Side chains at the interface of a minibinder and ribonuclease VapC

The starting design was an 83-residue minibinder that laid its strands and an adjoining loop across helices and loops of its target, the bacterial ribonuclease VapC. All structures and changes in binding described here were computed, and none was measured.

Target sequence: MTIFVDTGAWYGVADTSDRHHAAASRFYLAEAAPGRFVTSDLVMAEAWTLIASHLGRPAAVRFWETLRDARIPVLPVEATDIEAAWHIAQGFPDQDFSFTDCTSFALMERLGVTEAFAFDRHFLVYRYGANRQRAFRRRPS

Starting binder sequence: QPADDRPRFDPLLIAMFFEIRDEDGDRWRVVFYRSNDGPALALSLLDDDDNVTEFVFIPVDTDDRDDLERLALAGIEEWKAAQ

In the binder's loop, Arg8 and Asp10 formed backbone hydrogen bonds with target Thr16 and Ala14, while Phe9 sat in a largely hydrophobic patch between helices. From the strands, binder Ile14, Tyr33, Phe55 and Phe57 gathered around target Leu29. Each candidate carried mutations in the binder and was compared with the best version so far, the working design.

The first candidate was Phe17Gly + Arg29Trp. Phe17, on the first strand, lay against target Ala32, Ala33 and Pro34, and Arg29, on the second, hydrogen-bonded to the backbone of target Ala30. The predicted hold on the target was far weaker. No reliable pose emerged, and either mutation could have been responsible.

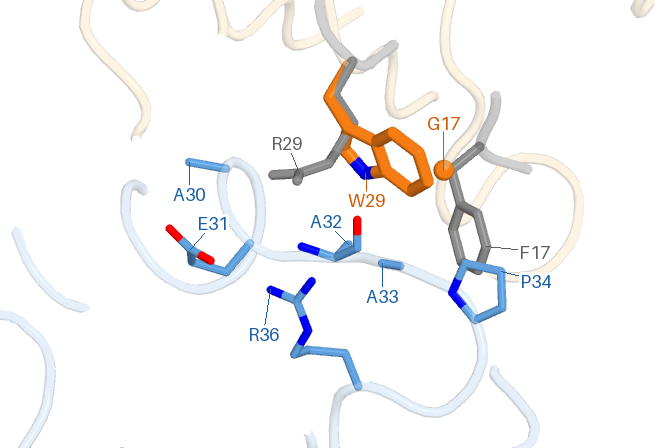
Phe17Gly + Arg29Trp is laid onto the earlier pose, with old side chains gray, new ones orange, and target residues, including Ala30, Pro34 and Arg36, blue. Here and below, any dashes link polar atoms that lie close in one sampled model; only those that persist from model to model count as bonds in the text.

Next came Phe9Leu + Asn36Trp. Phe9 touched target Ala14, Leu55, Ala59, Arg62 and Phe63, whereas loop residue Asn36 had no lasting contact. This variant was predicted to perform far worse than the working design. It could not be placed with confidence, though losing the well-packed ring was a plausible cause.

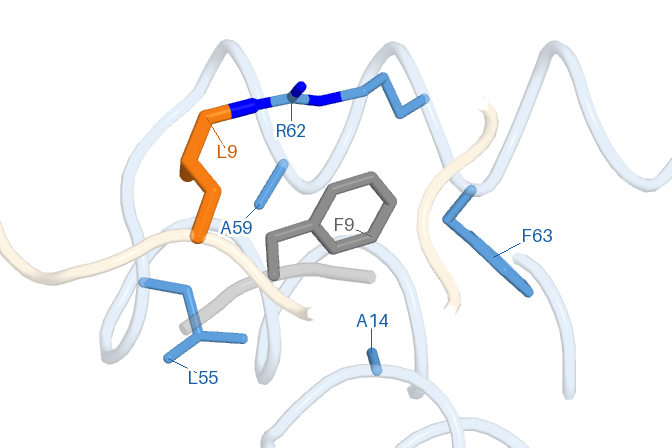
Phe9Leu is shown with target Ala14, Leu55, Ala59, Arg62 and Phe63.

Phe9Tyr added a hydroxyl to the ring in that same patch. The result was modelled as about as tight a binder as the working design, and was not kept. Tyrosine preserved the packing and hydrogen-bonded to the backbone of target Phe63, perhaps just repaying the cost of taking its hydroxyl out of water.

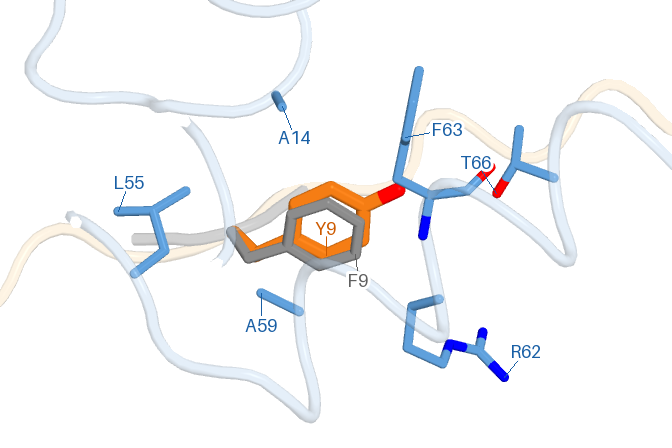
Phe9Tyr is shown among target Ala14, Leu55, Arg62 and Phe63.

Phe9Leu + Ser44Ala changed the same ring along with a third-strand serine that grazed target Ala30. This binder was expected to bind less tightly. Its pose was uncertain, and although both leucine candidates had lost ground, neither isolated that mutation.

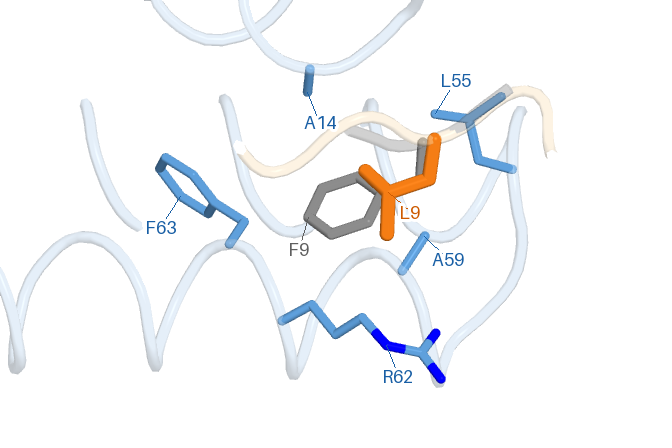
Phe9Leu is shown beside target Leu55, Ala59 and Phe63.

Phe57Glu put an acid on the fourth strand, where the ring had rested on target Leu29. The computed verdict was a large improvement, and this became the working design. Glu57 only brushed that leucine, so the contacts did not explain the gain. Possibly the position simply suited a polar side chain.

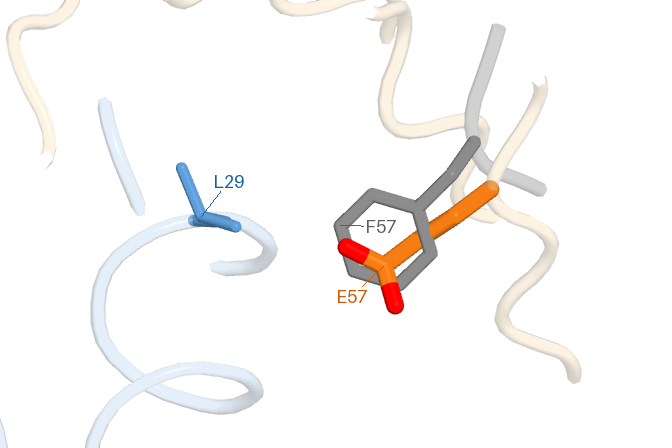
Phe57Glu is shown next to target Leu29.

Phe55Tyr altered another fourth-strand ring, which covered target Arg26, Leu29 and Ala30. Predicted affinity held about steady, and Phe55 stayed. Tyrosine still met target Arg26 and Ala30, though not Leu29, suggesting that a similar ring could do much the same job.

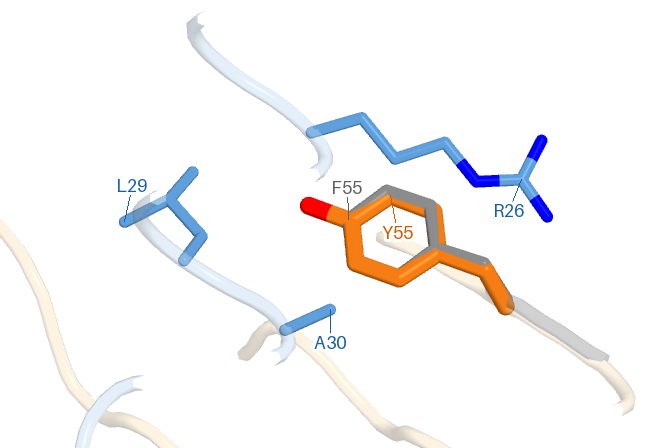
Phe55Tyr is shown with target Arg26, Leu29 and Ala30.

Asp4Ala + Asn51Glu changed two loop residues, neither in regular contact with the target. The modelled hold was stronger, and both mutations were carried forward. Ala4 still had no steady partner, while Glu51 formed a salt bridge with target Arg137. That charge pair may have helped, but neither mutation was tested alone.

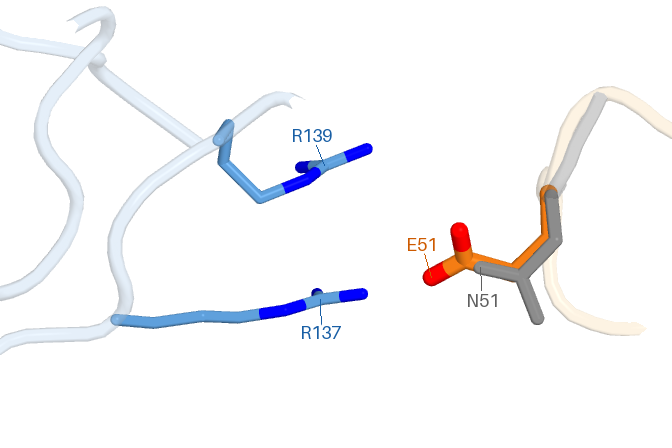
Asn51Glu is shown with target Arg137 and Arg139.

Phe9Tyr + Phe17Val combined a change in the helical patch with one at Phe17, then touching target Ala33 and Pro34. The pair was predicted to perform on par with the working design and was set aside. Tyr9 again hydrogen-bonded to the backbone of target Phe63, and Val17 met target Ala32. Position 17 apparently did not need a ring.

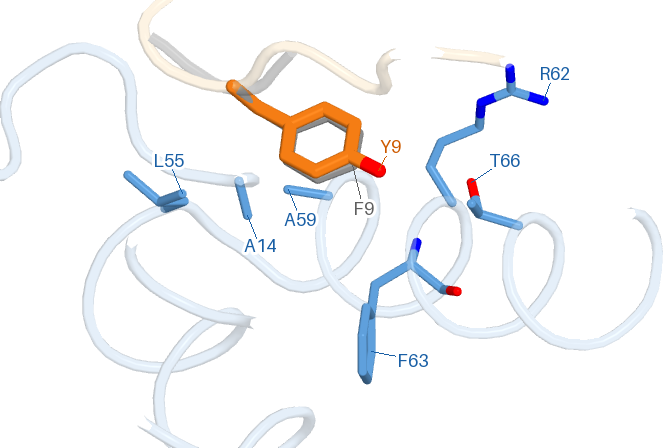
Phe9Tyr is shown with target Ala14, Ala59, Arg62 and Phe63.

Tyr33Phe + Phe55Trp changed rings on the second and fourth strands, both in contact with target Leu29. The result was computed to be a far looser binder. Phe33 kept that contact, Trp55 touched only target Arg26 and Ala30, and binder Glu51 lost its salt bridge. The bulkier ring may have fitted poorly, or the missing hydroxyl may have mattered.

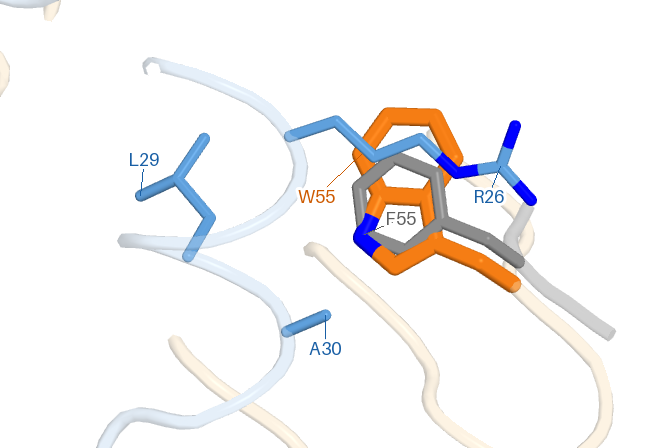
Phe55Trp is shown against target Arg26, Leu29 and Ala30.

Phe9Ile placed a branched aliphatic side chain where the ring had spanned the helical patch. The binder was expected to bind far less tightly. Ile9 reached only target Ala14 and Ala59. Nearby, binder Pro11 picked up target Arg62, while binder Leu12 lost target Val13. Isoleucine probably lacked the reach and flat face to fill the site.

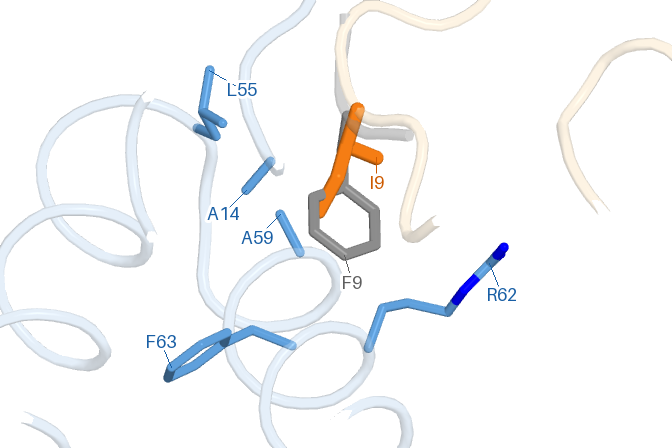
Phe9Ile is shown among target Ala14, Leu55, Ala59 and Phe63.

Arg29Phe replaced the arginine that hydrogen-bonded to target Ala30 while lying near the like charge of target Arg36. Predicted binding worsened greatly, and no dependable pose was found. Phenylalanine cannot donate a side-chain hydrogen bond, so that bond may have been worth more than any relief from repulsion.

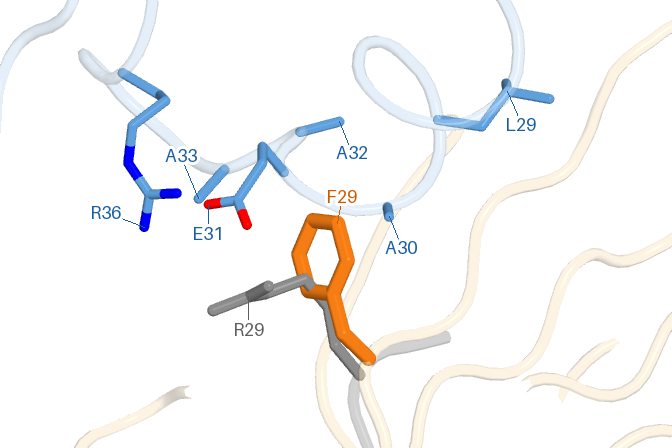
Arg29Phe is laid onto the earlier pose beside target Ala30 and Arg36.

Phe17Ile exchanged the first-strand ring resting on target Ala33 and Pro34. Predicted affinity rose, and the mutation joined the working design. Ile17 settled against target Ala32 and Ala33, and binder Ser44 gained a hydrogen bond to the backbone of target Ala30, although the Glu51 salt bridge disappeared. A more compact hydrophobic residue may have seated the strands better against these small alanines.

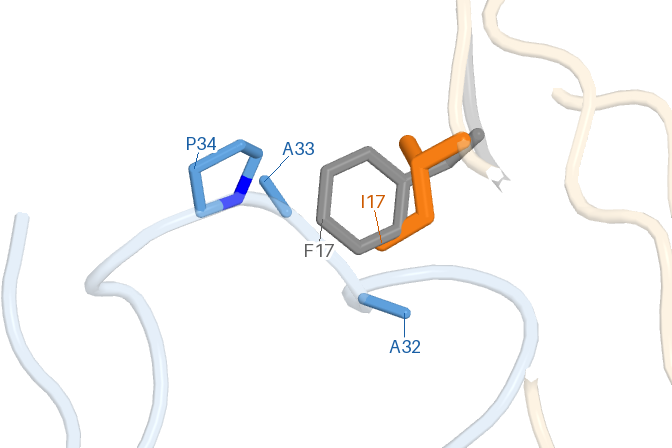
Phe17Ile is shown with target Ala32, Ala33 and Pro34.

Phe9Val shortened the loop side chain that reached from target Ala14 to Phe63. The computed hold was weaker. Val9 touched only target Leu55 and Ala59. Although the Glu51 salt bridge returned, binder Asp10 lost its backbone bond, and binder Leu12 and Leu13 lost target Val13 and Thr66, respectively. The ring seemed to position its neighbours as well.

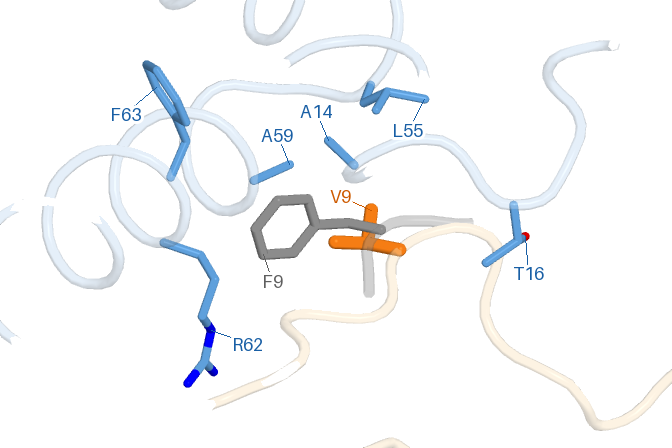
Phe9Val is shown with target Ala14, Leu55, Ala59 and Phe63.

Arg8Trp replaced a loop residue that formed a salt bridge with target Asp15 and leaned on target Ser17 and Leu55. The variant was predicted to perform worse than the working design. Trp8 kept the backbone bonds to target Thr16 but none of the other contacts, which suggested that arginine's charge and flexible reach were useful here.

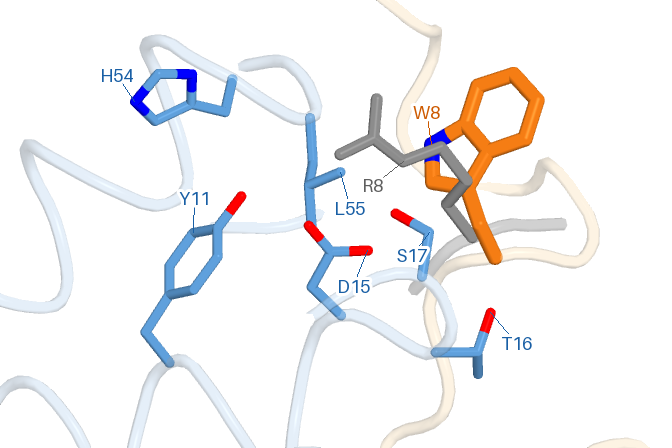
Arg8Trp is shown near target Asp15, Thr16, Ser17 and Leu55.

Leu13Tyr + Ile17Phe enlarged two first-strand residues, the former touching target Thr66 and the latter target Ala32 and Ala33. The result was modelled as a looser binder. Tyr13 met target Asp69 instead, Phe17 returned to target Ala33 and Pro34, and binder Ser44 lost its hydrogen bond. Binder Glu51 gained salt bridges with target Arg137 and Arg139, apparently without making up the loss. Undoing Phe17Ile probably contributed, leaving the tyrosine's effect unclear.

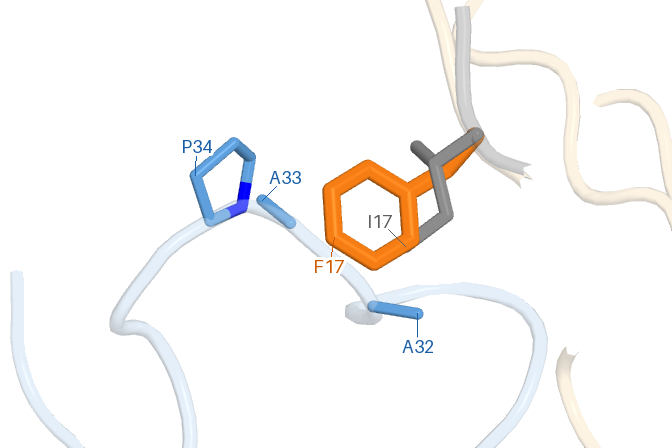
Ile17Phe is shown beside target Ala32, Ala33 and Pro34.

Arg29Glu + Phe55Gln reversed the charge of the residue bonded to target Ala30 and replaced the ring over target Arg26, Leu29 and Ala30. The binder was expected to bind far less tightly, and its placement was unresolved. An acid might have seemed a good match for target Arg36, but the pair removed both a hydrogen-bond donor and a packing surface, and either loss could have mattered.

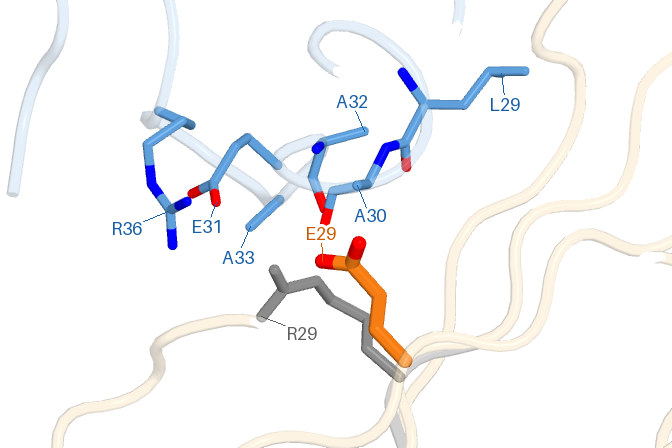
Arg29Glu is laid onto the earlier pose near target Ala30 and Arg36.

Pro11Ser changed a loop proline that skimmed target Arg62 and Thr66. Computed binding stayed about level, and proline was retained. Ser11 rested against target Thr66, and this peripheral position appeared not to depend on proline's rigidity.

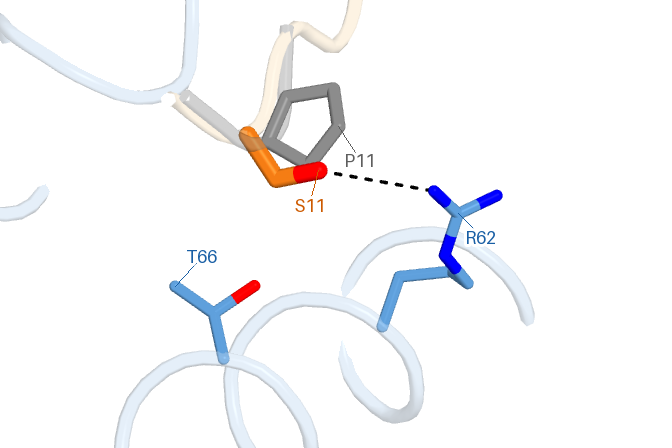
Pro11Ser is shown with target Arg62 and Thr66.

Val52Tyr enlarged a loop residue that sat against target Ala30. Predicted affinity fell. Tyr52 touched both Ala30 and Glu31 of the target, but binder Ser44 lost its hydrogen bond, so the extra bulk may have disturbed the neighbouring fit.

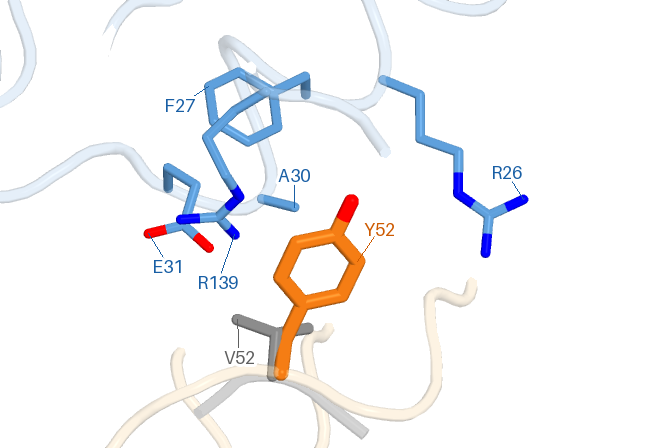
Val52Tyr is shown among target Arg26, Ala30, Glu31 and Arg139.

Phe55Tyr was then tried in the updated working design, where the ring still covered target Arg26, Leu29 and Ala30. The modelled hold was essentially unchanged, and phenylalanine remained. Tyrosine kept the same partners, with its hydroxyl seemingly adding little.

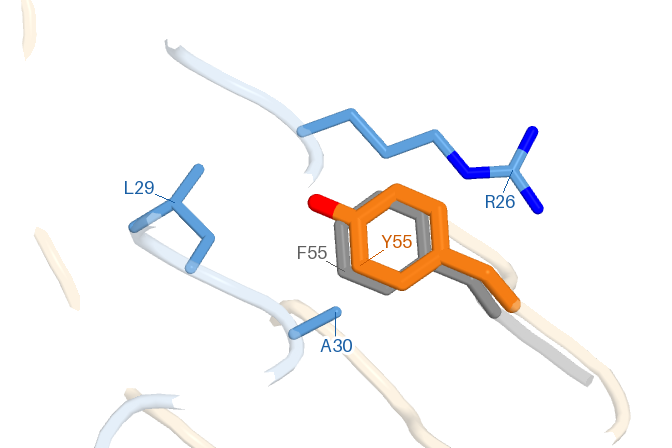
Phe55Tyr is shown beside target Arg26, Leu29 and Ala30.

The best design overall carried Asp4Ala + Phe17Ile + Asn51Glu + Phe57Glu. It was predicted to bind far better than the start, with a confidently modelled interface.

Final binder sequence: QPAADRPRFDPLLIAMIFEIRDEDGDRWRVVFYRSNDGPALALSLLDDDDEVTEFVEIPVDTDDRDDLERLALAGIEEWKAAQ

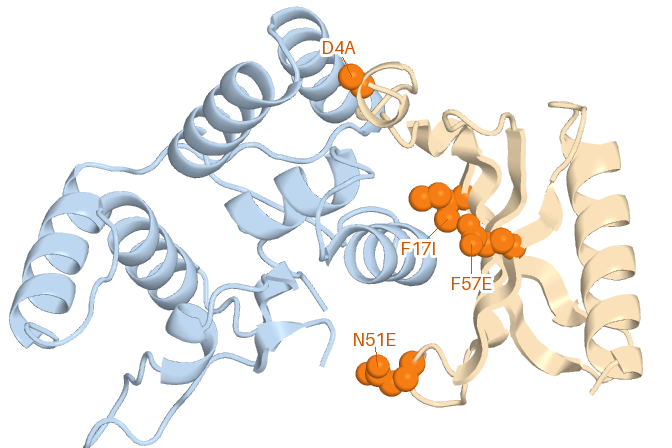
The whole final complex is shown with the target pale blue, the binder pale orange, and side chains that differ from the start as orange spheres.

So what did this target want from a binder? In the loop, the predictions favored phenylalanine or tyrosine at position 9 to fill the patch around target Leu55 and Phe63, arginine at 8 to pair with target Asp15, and a backbone placed to bond with target Ala14 and Thr16. On the strands, they favored isoleucine at 17 against target Ala32 and Ala33, arginine at 29 reaching the backbone of target Ala30, phenylalanine or tyrosine at 55, and glutamate over phenylalanine at 57. Binder Ala4 and Glu51 helped as a pair, although the Glu51 salt bridge was absent from the final model.

The predictions argued against aliphatic replacements at binder position 9 and against the bulky aromatics tried at 8, 29 and 52. Tryptophan and glutamine at 55 also called for caution, though each was seen only alongside another mutation.